Biochemist: What is the target?

Structural biologist: It is a DUF6388 family protein from an unclassified Pseudomonas, possibly just one domain. The site is mostly helical, with hydrophobic residues such as Trp64, Leu89 and Leu103 among acidic ones.

Biochemist: The target sequence is MYGSNNVSQKALLKFIAQRPWIVQQLKALKVRPVDSRAALDDDQVFHISRLIDDEASAAGMASWELMLILESDSPSDLRELQIKAHQELAEMVDMEWHDYCQLNGLDFK

The starting design, a 92-residue minibinder, is KKKMKKFRRKLRKQMRRFMKVLRKLKDDDDDDDDDDDDDEDAEEELLEILEEIGEIIFDFAFHFRDGNNLRRYFFLKEFYRNLQKNVAKILA

Folding the sequences together gives this model.
Amino acid sequence: MYGSNNVSQKALLKFIAQRPWIVQQLKALKVRPVDSRAALDDDQVFHISRLIDDEASAAGMASWELMLILESDSPSDLRELQIKAHQELAEMVDMEWHDYCQLNGLDFK
Amino acid sequence: KKKMKKFRRKLRKQMRRFMKVLRKLKDDDDDDDDDDDDDEDAEEELLEILEEIGEIIFDFAFHFRDGNNLRRYFFLKEFYRNLQKNVAKILA
Repeated sequence: MYGSNNVSQKALLKFIAQRPWIVQQLKALKVRPVDSRAALDDDQVFHISRLIDDEASAAGMASWELMLILESDSPSDLRELQIKAHQELAEMVDMEWHDYCQLNGLDFK
Repeated sequence: KKKMKKFRRKLRKQMRRFMKVLRKLKDDDDDDDDDDDDDEDAEEELLEILEEIGEIIFDFAFHFRDGNNLRRYFFLKEFYRNLQKNVAKILA
């Protein structure tokens, strides 16, 4: 199994590493300190996800977009990850790819 | 698991209803229609379905709060926003 939370956890740890002020916020909220050797728990993920939402909003991008930027190593990886994630969602909602792209205003050139 | 399968089934059902009503509303602007359906009723139905979809998606976030599902949740949130935008364009 692809390390179940490894990609998403790596992205979350990268987000935290780039933003040292998060450590103080977690401490103030009495949330368990981040340990890169251990899986993030539900409380940690919850608070970090809100911070991701806030930063994405401030940057004028979607939270999924910021998440993929954190997960990717290059711009070409980002596009591939985005396409795959949308294909997964289209399958999840049982929607033809063309209809899905049209509904979401997507143009995957 | 069983919760994910139930979530997918519920979401797919409402998405099929949504697309059916959406297509009906998008097509009625240029042709006379022998059906006397009131656009106001179809618009109300679309909004009700959208609300139901939103509830299903929020339920996903509540039950699947791990790192792998966080990305899925962010994509579902954006998908929902796109549904809202489509409805707003039609109702404008």

How do they meet?

Structural biologist: Mainly through the binder's first and third helices. All structures and effects on binding here are computed, not measured.

Biochemist: What does K26E/N68E/F79L do to the starting design?

Structural biologist: It is expected to enhance affinity and becomes the running best. In helix 3, Leu79 keeps only target Leu89 from the phenylalanine's broad hydrophobic patch, and Glu68 trades target Asn5 for a graze of Ser8. In helix 1, Glu26 loses a faint contact with target Gln102. These contacts don't explain the gain, though binder Arg65 and Arg71 pick up target Asp42 and Ser8.

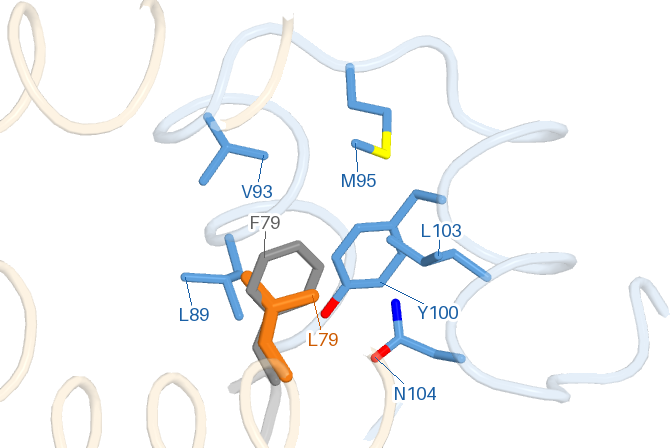
F79L near target Leu89, Val93 and Tyr100, with the old side chain gray, the new one orange and target residues blue. In every panel, a dashed line is a polar contact in that particular model; the description keeps to bonds found in a majority of the models.

Biochemist: How does R71F/E78D/L79F compare with that?

Structural biologist: Predicted affinity is about unchanged, so the running best stays. In helix 3, Phe71 exchanges salt bridges to target Glu71 and Glu88 for packing on Trp64, Leu68 and Ala85. Asp78 hydrogen-bonds to target Trp64, and Phe79 regains much of its patch. Binder Phe75 and Leu76 lose some packing, so gains and losses may cancel.

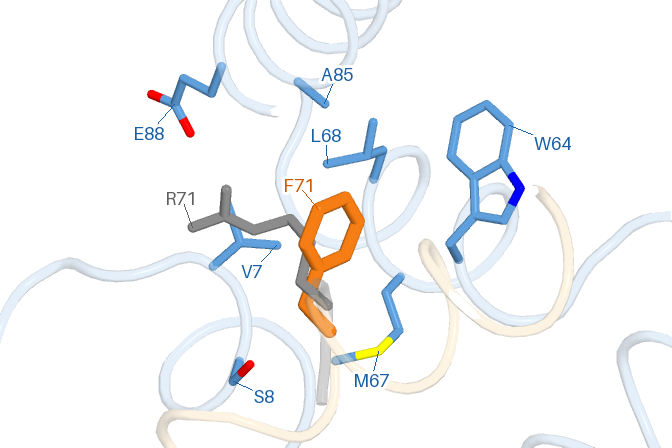
R71F near target Trp64, Leu68 and Ala85.

Biochemist: And R12Q/L22N/L76K/L79Y?

Structural biologist: That is expected to reduce affinity sharply, and no reliable binding mode emerges. In helix 1, Arg12 loses its guanidinium, which bonded to the backbone of target Glu91 and Met92, and marginal Leu22 turns polar. Lysine and tyrosine replace the leucines against target Leu89, plausibly bringing charge and a hydroxyl into a greasy patch.

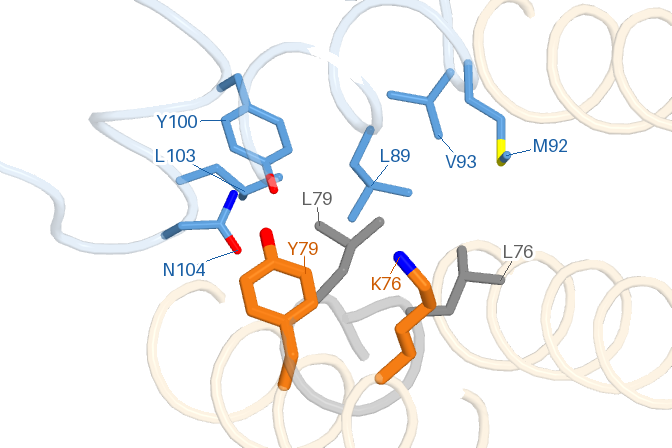
L79Y and L76K laid onto the earlier design's pose, near target Leu89, Met92 and Val93.

Biochemist: What about D66I/E68Q/R72L?

Structural biologist: It is expected to reduce affinity greatly. Ile66, in the loop before helix 3, and Gln68 only brush the target, like their predecessors, while Leu72 settles on target Met92. Binder Arg71 loses target Ser8 and Met67, and Leu76 loses Leu89, which may matter more than the edited residues' own contacts.

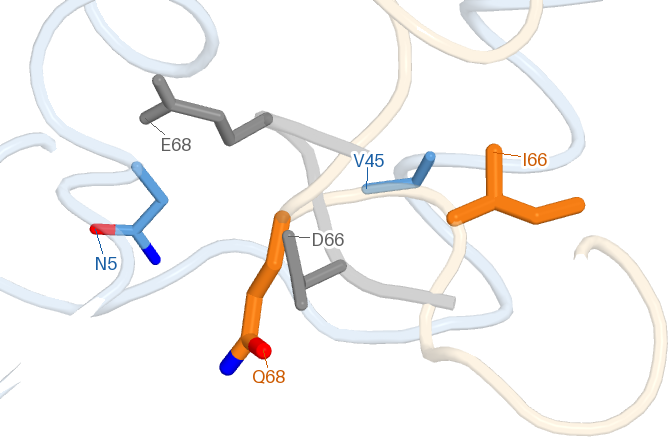
E68Q and D66I near target Asn5 and Val45, with the old binder laid onto the new pose.

Biochemist: How does R71H/F75Y/E78Q fare?

Structural biologist: These edits are expected to reduce affinity steeply, leaving no trustworthy pose. Phe75 lay against target Trp64, Leu68, Ala85 and His86, where a hydroxyl may be hard to accommodate. Histidine also lacks Arg71's reach toward the target's glutamates, and Gln78 removes a charge beside target Trp64.

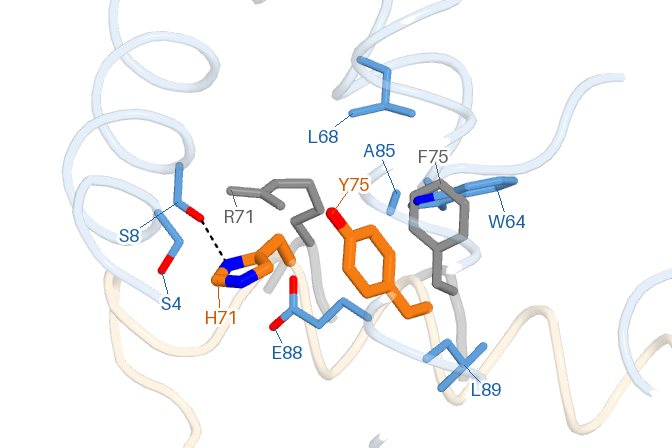
F75Y and R71H near target Trp64, Ala85 and Glu88.

Biochemist: And R71N/F75Y/K77E/E78Q?

Structural biologist: Again the design is expected to reduce affinity greatly, and its placement is uncertain. Asn71 cannot form salt bridges, and Glu77 puts an acid where lysine paired with target Asp53. F75Y and E78Q recur, but neither is isolated.

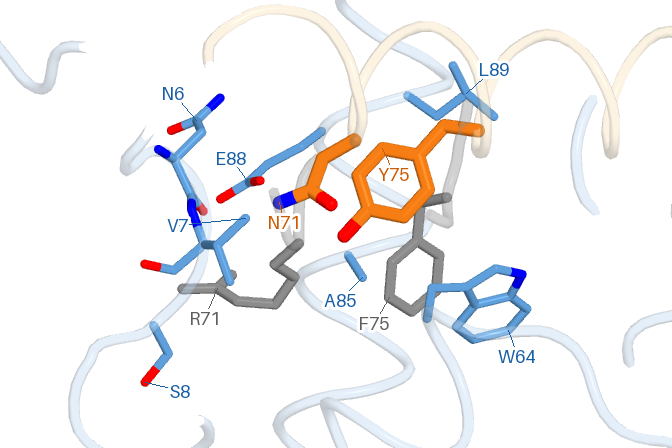
F75Y and R71N near target Ser8, Trp64 and Leu89.

Biochemist: What happens with L22V/R71H/L83V?

Structural biologist: The combination is expected to reduce affinity substantially. His71 bonds to target Ser8 but loses the salt bridges and the packing on Met67. Val22 in helix 1 and Val83 in helix 3 both withdraw from target Leu103, probably being too short.

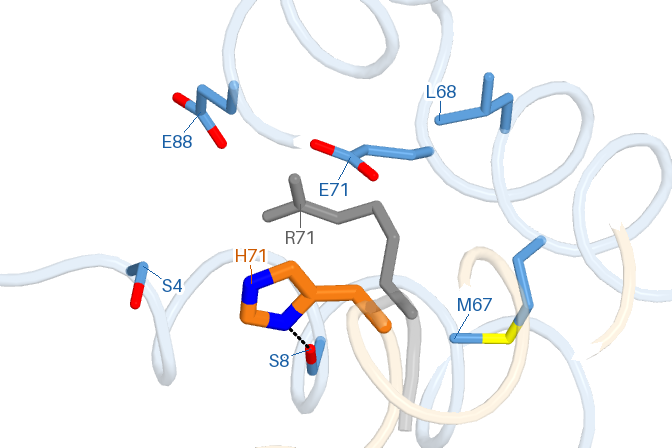
R71H near target Ser8, Met67 and Glu71.

Biochemist: What of G67N/R71L/F74S/N86V?

Structural biologist: It is expected to reduce affinity by a wide margin. Phe74, in helix 3, spanned target Ser49, Ile52, Ser63, Trp64 and Met67, whereas serine reaches only Trp64, probably leaving a cavity. Leu71 swaps salt bridges for packing, and Val86 loses the hydrogen bond to target Leu103's backbone. Asn67's new contacts with target Ser8 and Val45 apparently cannot compensate.

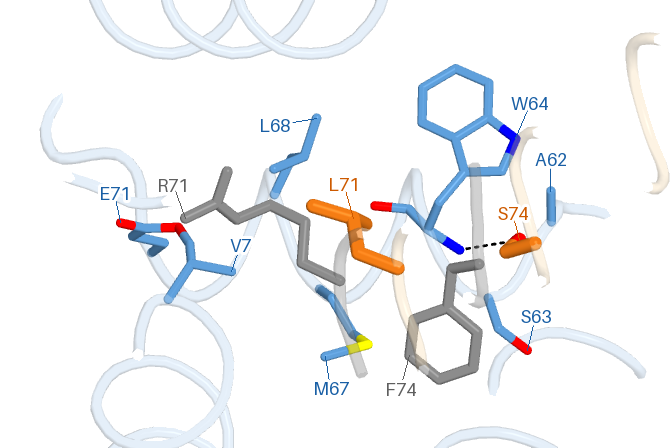
R71L and F74S near target Ser63, Trp64 and Met67.

Biochemist: And L70H/R72K/F75M/E78K?

Structural biologist: Expected affinity holds about level, and the running best stands. The pose shifts, with Met75 trading target Leu68 for Leu89 and Lys72 resting on Met92. Those contacts may offset His70 leaving target Leu12, Val45 and Ser49, and Lys78 leaving Trp64.

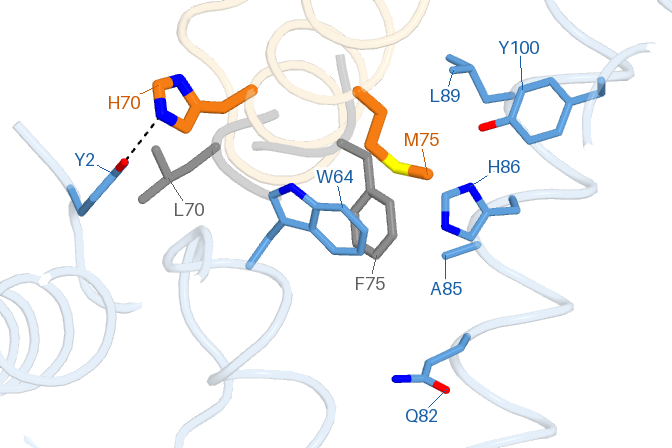
F75M and L70H near target Tyr2, Trp64 and Leu89.

Biochemist: What does R8V/F75M/K77R/E78D give?

Structural biologist: It is expected to enhance affinity and becomes the running best. Val8, in helix 1, packs on target Met92, which arginine only grazed. Flexible Met75 reaches target Leu89 while keeping Trp64, Ala85 and His86. Arg77 preserves the salt bridge to target Asp53, and Asp78 accepts a hydrogen bond from Trp64. The credit belongs to the set.

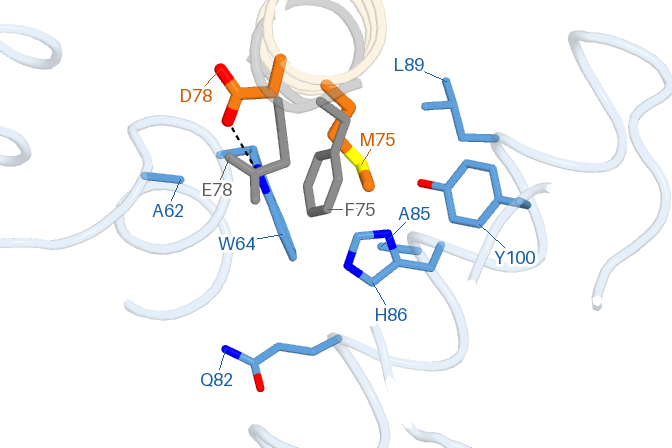
F75M and E78D near target Trp64, His86 and Leu89.

Biochemist: What about L22F/G67V/R71F on that background?

Structural biologist: This is expected to enhance affinity too, and takes over as the running best. Phe22 reaches fully to target Leu103, and Val67 packs on target Ser8, Gln9 and Leu12, which glycine only skimmed. Phe71 gives up a salt bridge but lies among target Asn6, Val7, Trp64, Met67, Leu68 and Ala85. Filling space plausibly helps, though R71F earlier brought no net gain with other partners.

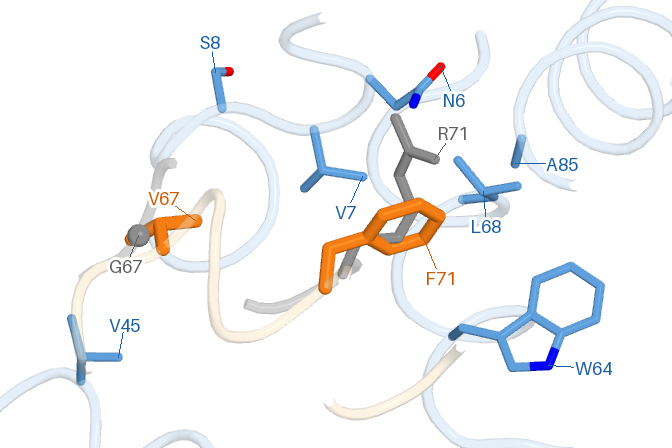
R71F and G67V near target Val7, Ser8 and Trp64.

Biochemist: And M19V/R23K/D36S?

Structural biologist: Little change in affinity is predicted, so these are not carried forward. In helix 1, Val19 keeps target Met95 but loses Asp99 and Leu103, while Lys23 maintains the salt bridge to Asp99. Position 36, in helix 2, has no lasting target contact either way.

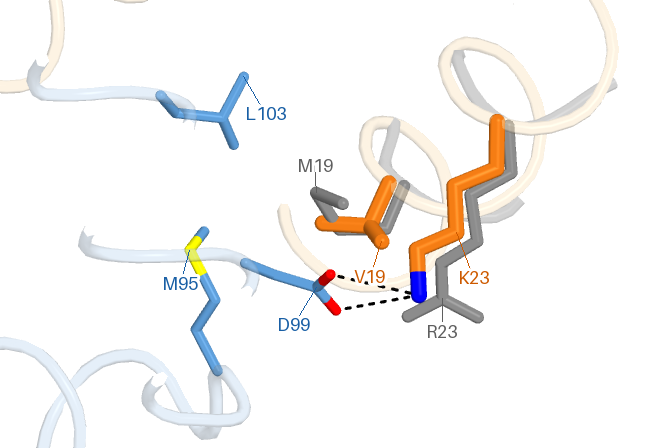
M19V and R23K near target Met95, Asp99 and Leu103.

Biochemist: How about R12L/F22I/M75R?

Structural biologist: The design is expected to reduce affinity markedly. Binder Leu12 cannot make arginine's backbone hydrogen bonds, and Ile22 loses target Leu103. Arg75 pairs with target Glu88 but abandons His86 and Leu89, suggesting that a salt bridge is a poor substitute for packing here.

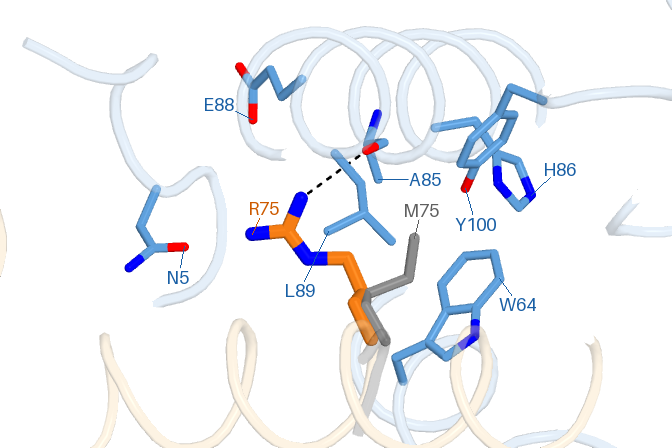
M75R near target Trp64, Glu88 and Leu89.

Biochemist: What comes of L70I/D78I/N82I?

Structural biologist: They are expected to reduce affinity heavily, with no dependable pose. Isoleucine cannot make the hydrogen bonds from Asp78 to target Trp64 or from Asn82 to target Asn104. Adding several beta-branched residues may also destabilize helix 3, including where Leu70 met target Val45 and Met67.

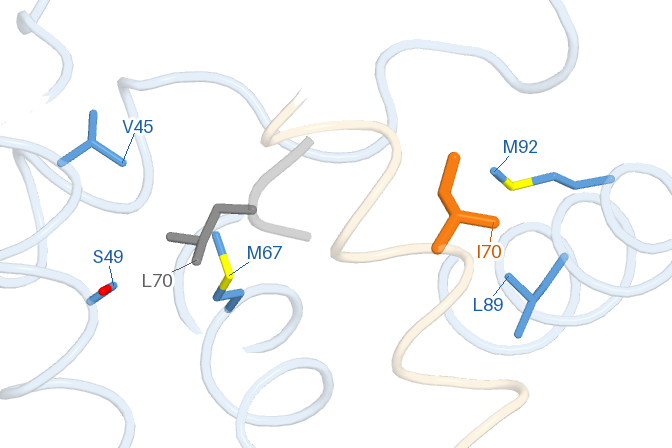
L70I laid onto the earlier design's pose, near target Val45, Ser49 and Met67.

Biochemist: And M15I/M19E/M75I/L79Y?

Structural biologist: That is expected to reduce affinity greatly. Ile15 and Tyr79 keep their predecessors' hydrophobic partners, but Ile75 loses target His86. Glu19 hardly reaches target Met95 and may be repelled by Asp99. Helix 1 also loses packing on target Met92 and Val93.

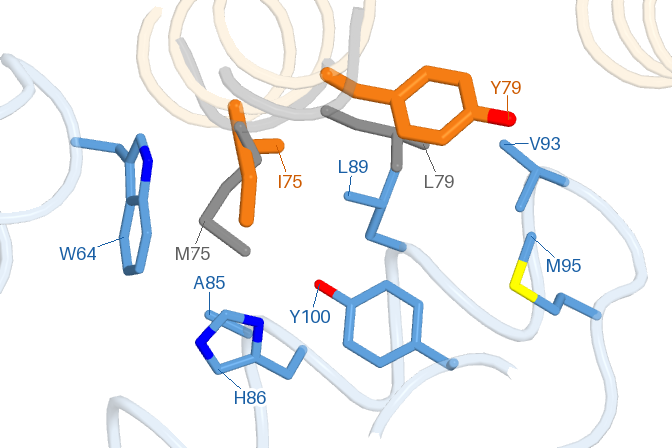
M75I and L79Y near target His86, Leu89 and Val93.

Biochemist: What about R12D/E68R/L76F?

Structural biologist: It is expected to reduce affinity, though less drastically. Asp12 retains only target Val93, losing the backbone hydrogen bonds and bringing negative charge near Glu91 and Asp94. Arg68 still touches target Asn5, and Phe76 adds Met92 to Leu89, so position 12 is the likeliest cause.

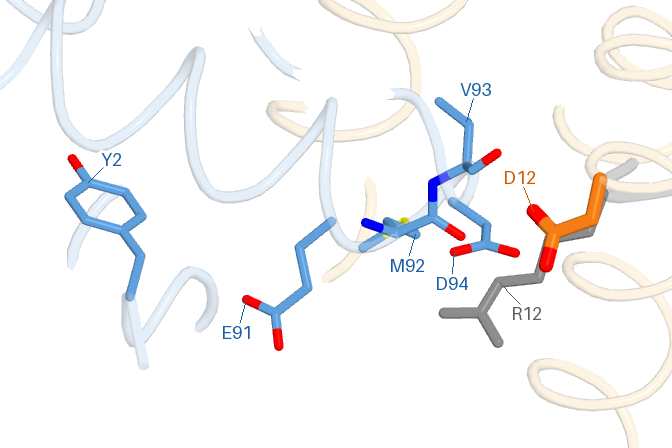
R12D near target Glu91, Val93 and Asp94.

Biochemist: How does F60I/F71W/F74M/L76V do?

Structural biologist: It is expected to reduce affinity. Trp71 keeps the hydrophobic partners around target Trp64 but exchanges Asn6 and Val7 for Ser4. Met74 loses target Ser49 and Asp53, Val76 moves from Leu89 to Met92, and Ile60, in helix 2, drops a faint Met92 contact. The fit along helix 3 seems less complete.

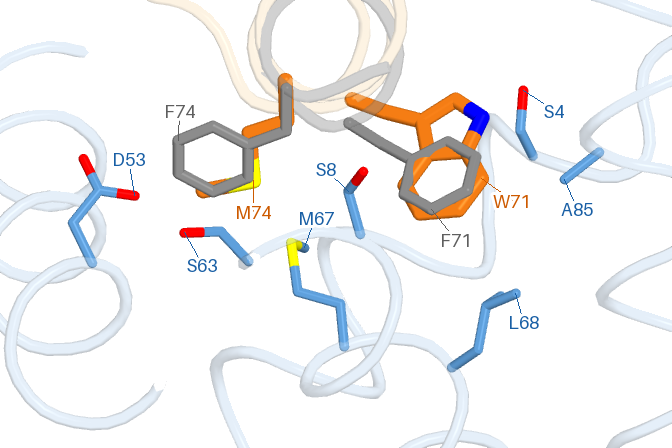
F71W and F74M near target Ser4, Ser63 and Met67.

Biochemist: And R12H/R23N/D66I?

Structural biologist: These edits are expected to reduce affinity severely. His12 retains only target Asp94, without the backbone hydrogen bonds, and Asn23 loses the salt bridge to target Asp99. Ile66 packs on target Asp42 and Val45, apparently too little to offset a loosened helix 1.

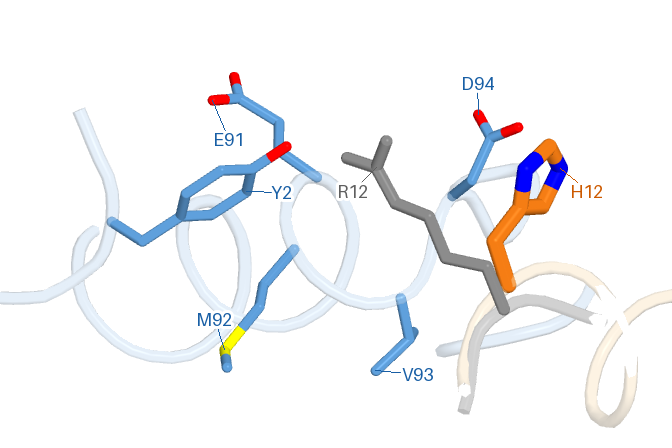
R12H near target Glu91, Met92 and Asp94.

Biochemist: Which design is best overall?

Structural biologist: The one accumulating K26E/N68E/F79L, R8V/F75M/K77R/E78D and L22F/G67V/R71F. It is expected to enhance affinity greatly over the start, and its interface is confidently predicted.

Its sequence is KKKMKKFVRKLRKQMRRFMKVFRKLEDDDDDDDDDDDDDEDAEEELLEILEEIGEIIFDFAFHFRDVENLFRYFMLRDLYRNLQKNVAKILA

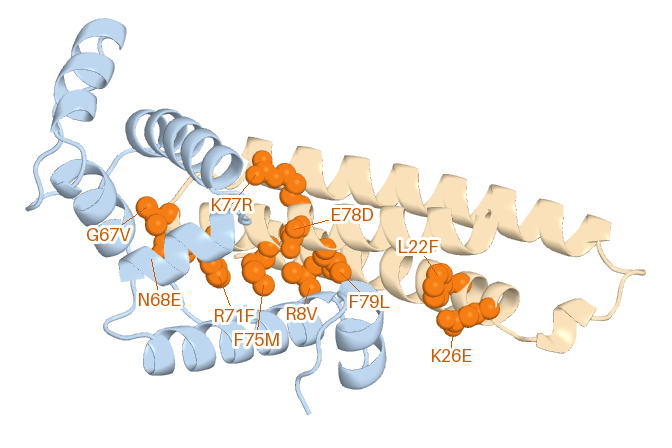
The final complex, with the target pale blue, the binder pale orange and side chains that differ from the start as orange spheres.

Biochemist: So what does this target want from a binder?

Structural biologist: The predictions favor a hydrophobic face on helix 3: Phe71, Phe74 and Met75 around target Trp64, Leu76 and Leu79 on Leu89, and Val67 and Leu70 toward the target's N-terminal half. Around it they favor a positive residue at 77 for target Asp53, and hydrogen bonds from Asp78, Asn82 and Asn86 to target Trp64, Asn104 and the Leu103 backbone.

On helix 1 they favor Arg12 against the backbone of target Glu91 and Met92, and arginine or lysine at 23 for Asp99. Val8 and Met15 cover target Met92 and Val93, while binder Phe22 and Leu83 flank target Leu103.

Since edits came in groups, individual blame remains an inference. Still, the predictions argue against replacing Arg12, shrinking position 74, putting tyrosine or a charge at 75, adding acids near the target's carboxylates, and trading the hydrogen bonds at 78 and 82 for hydrophobic bulk.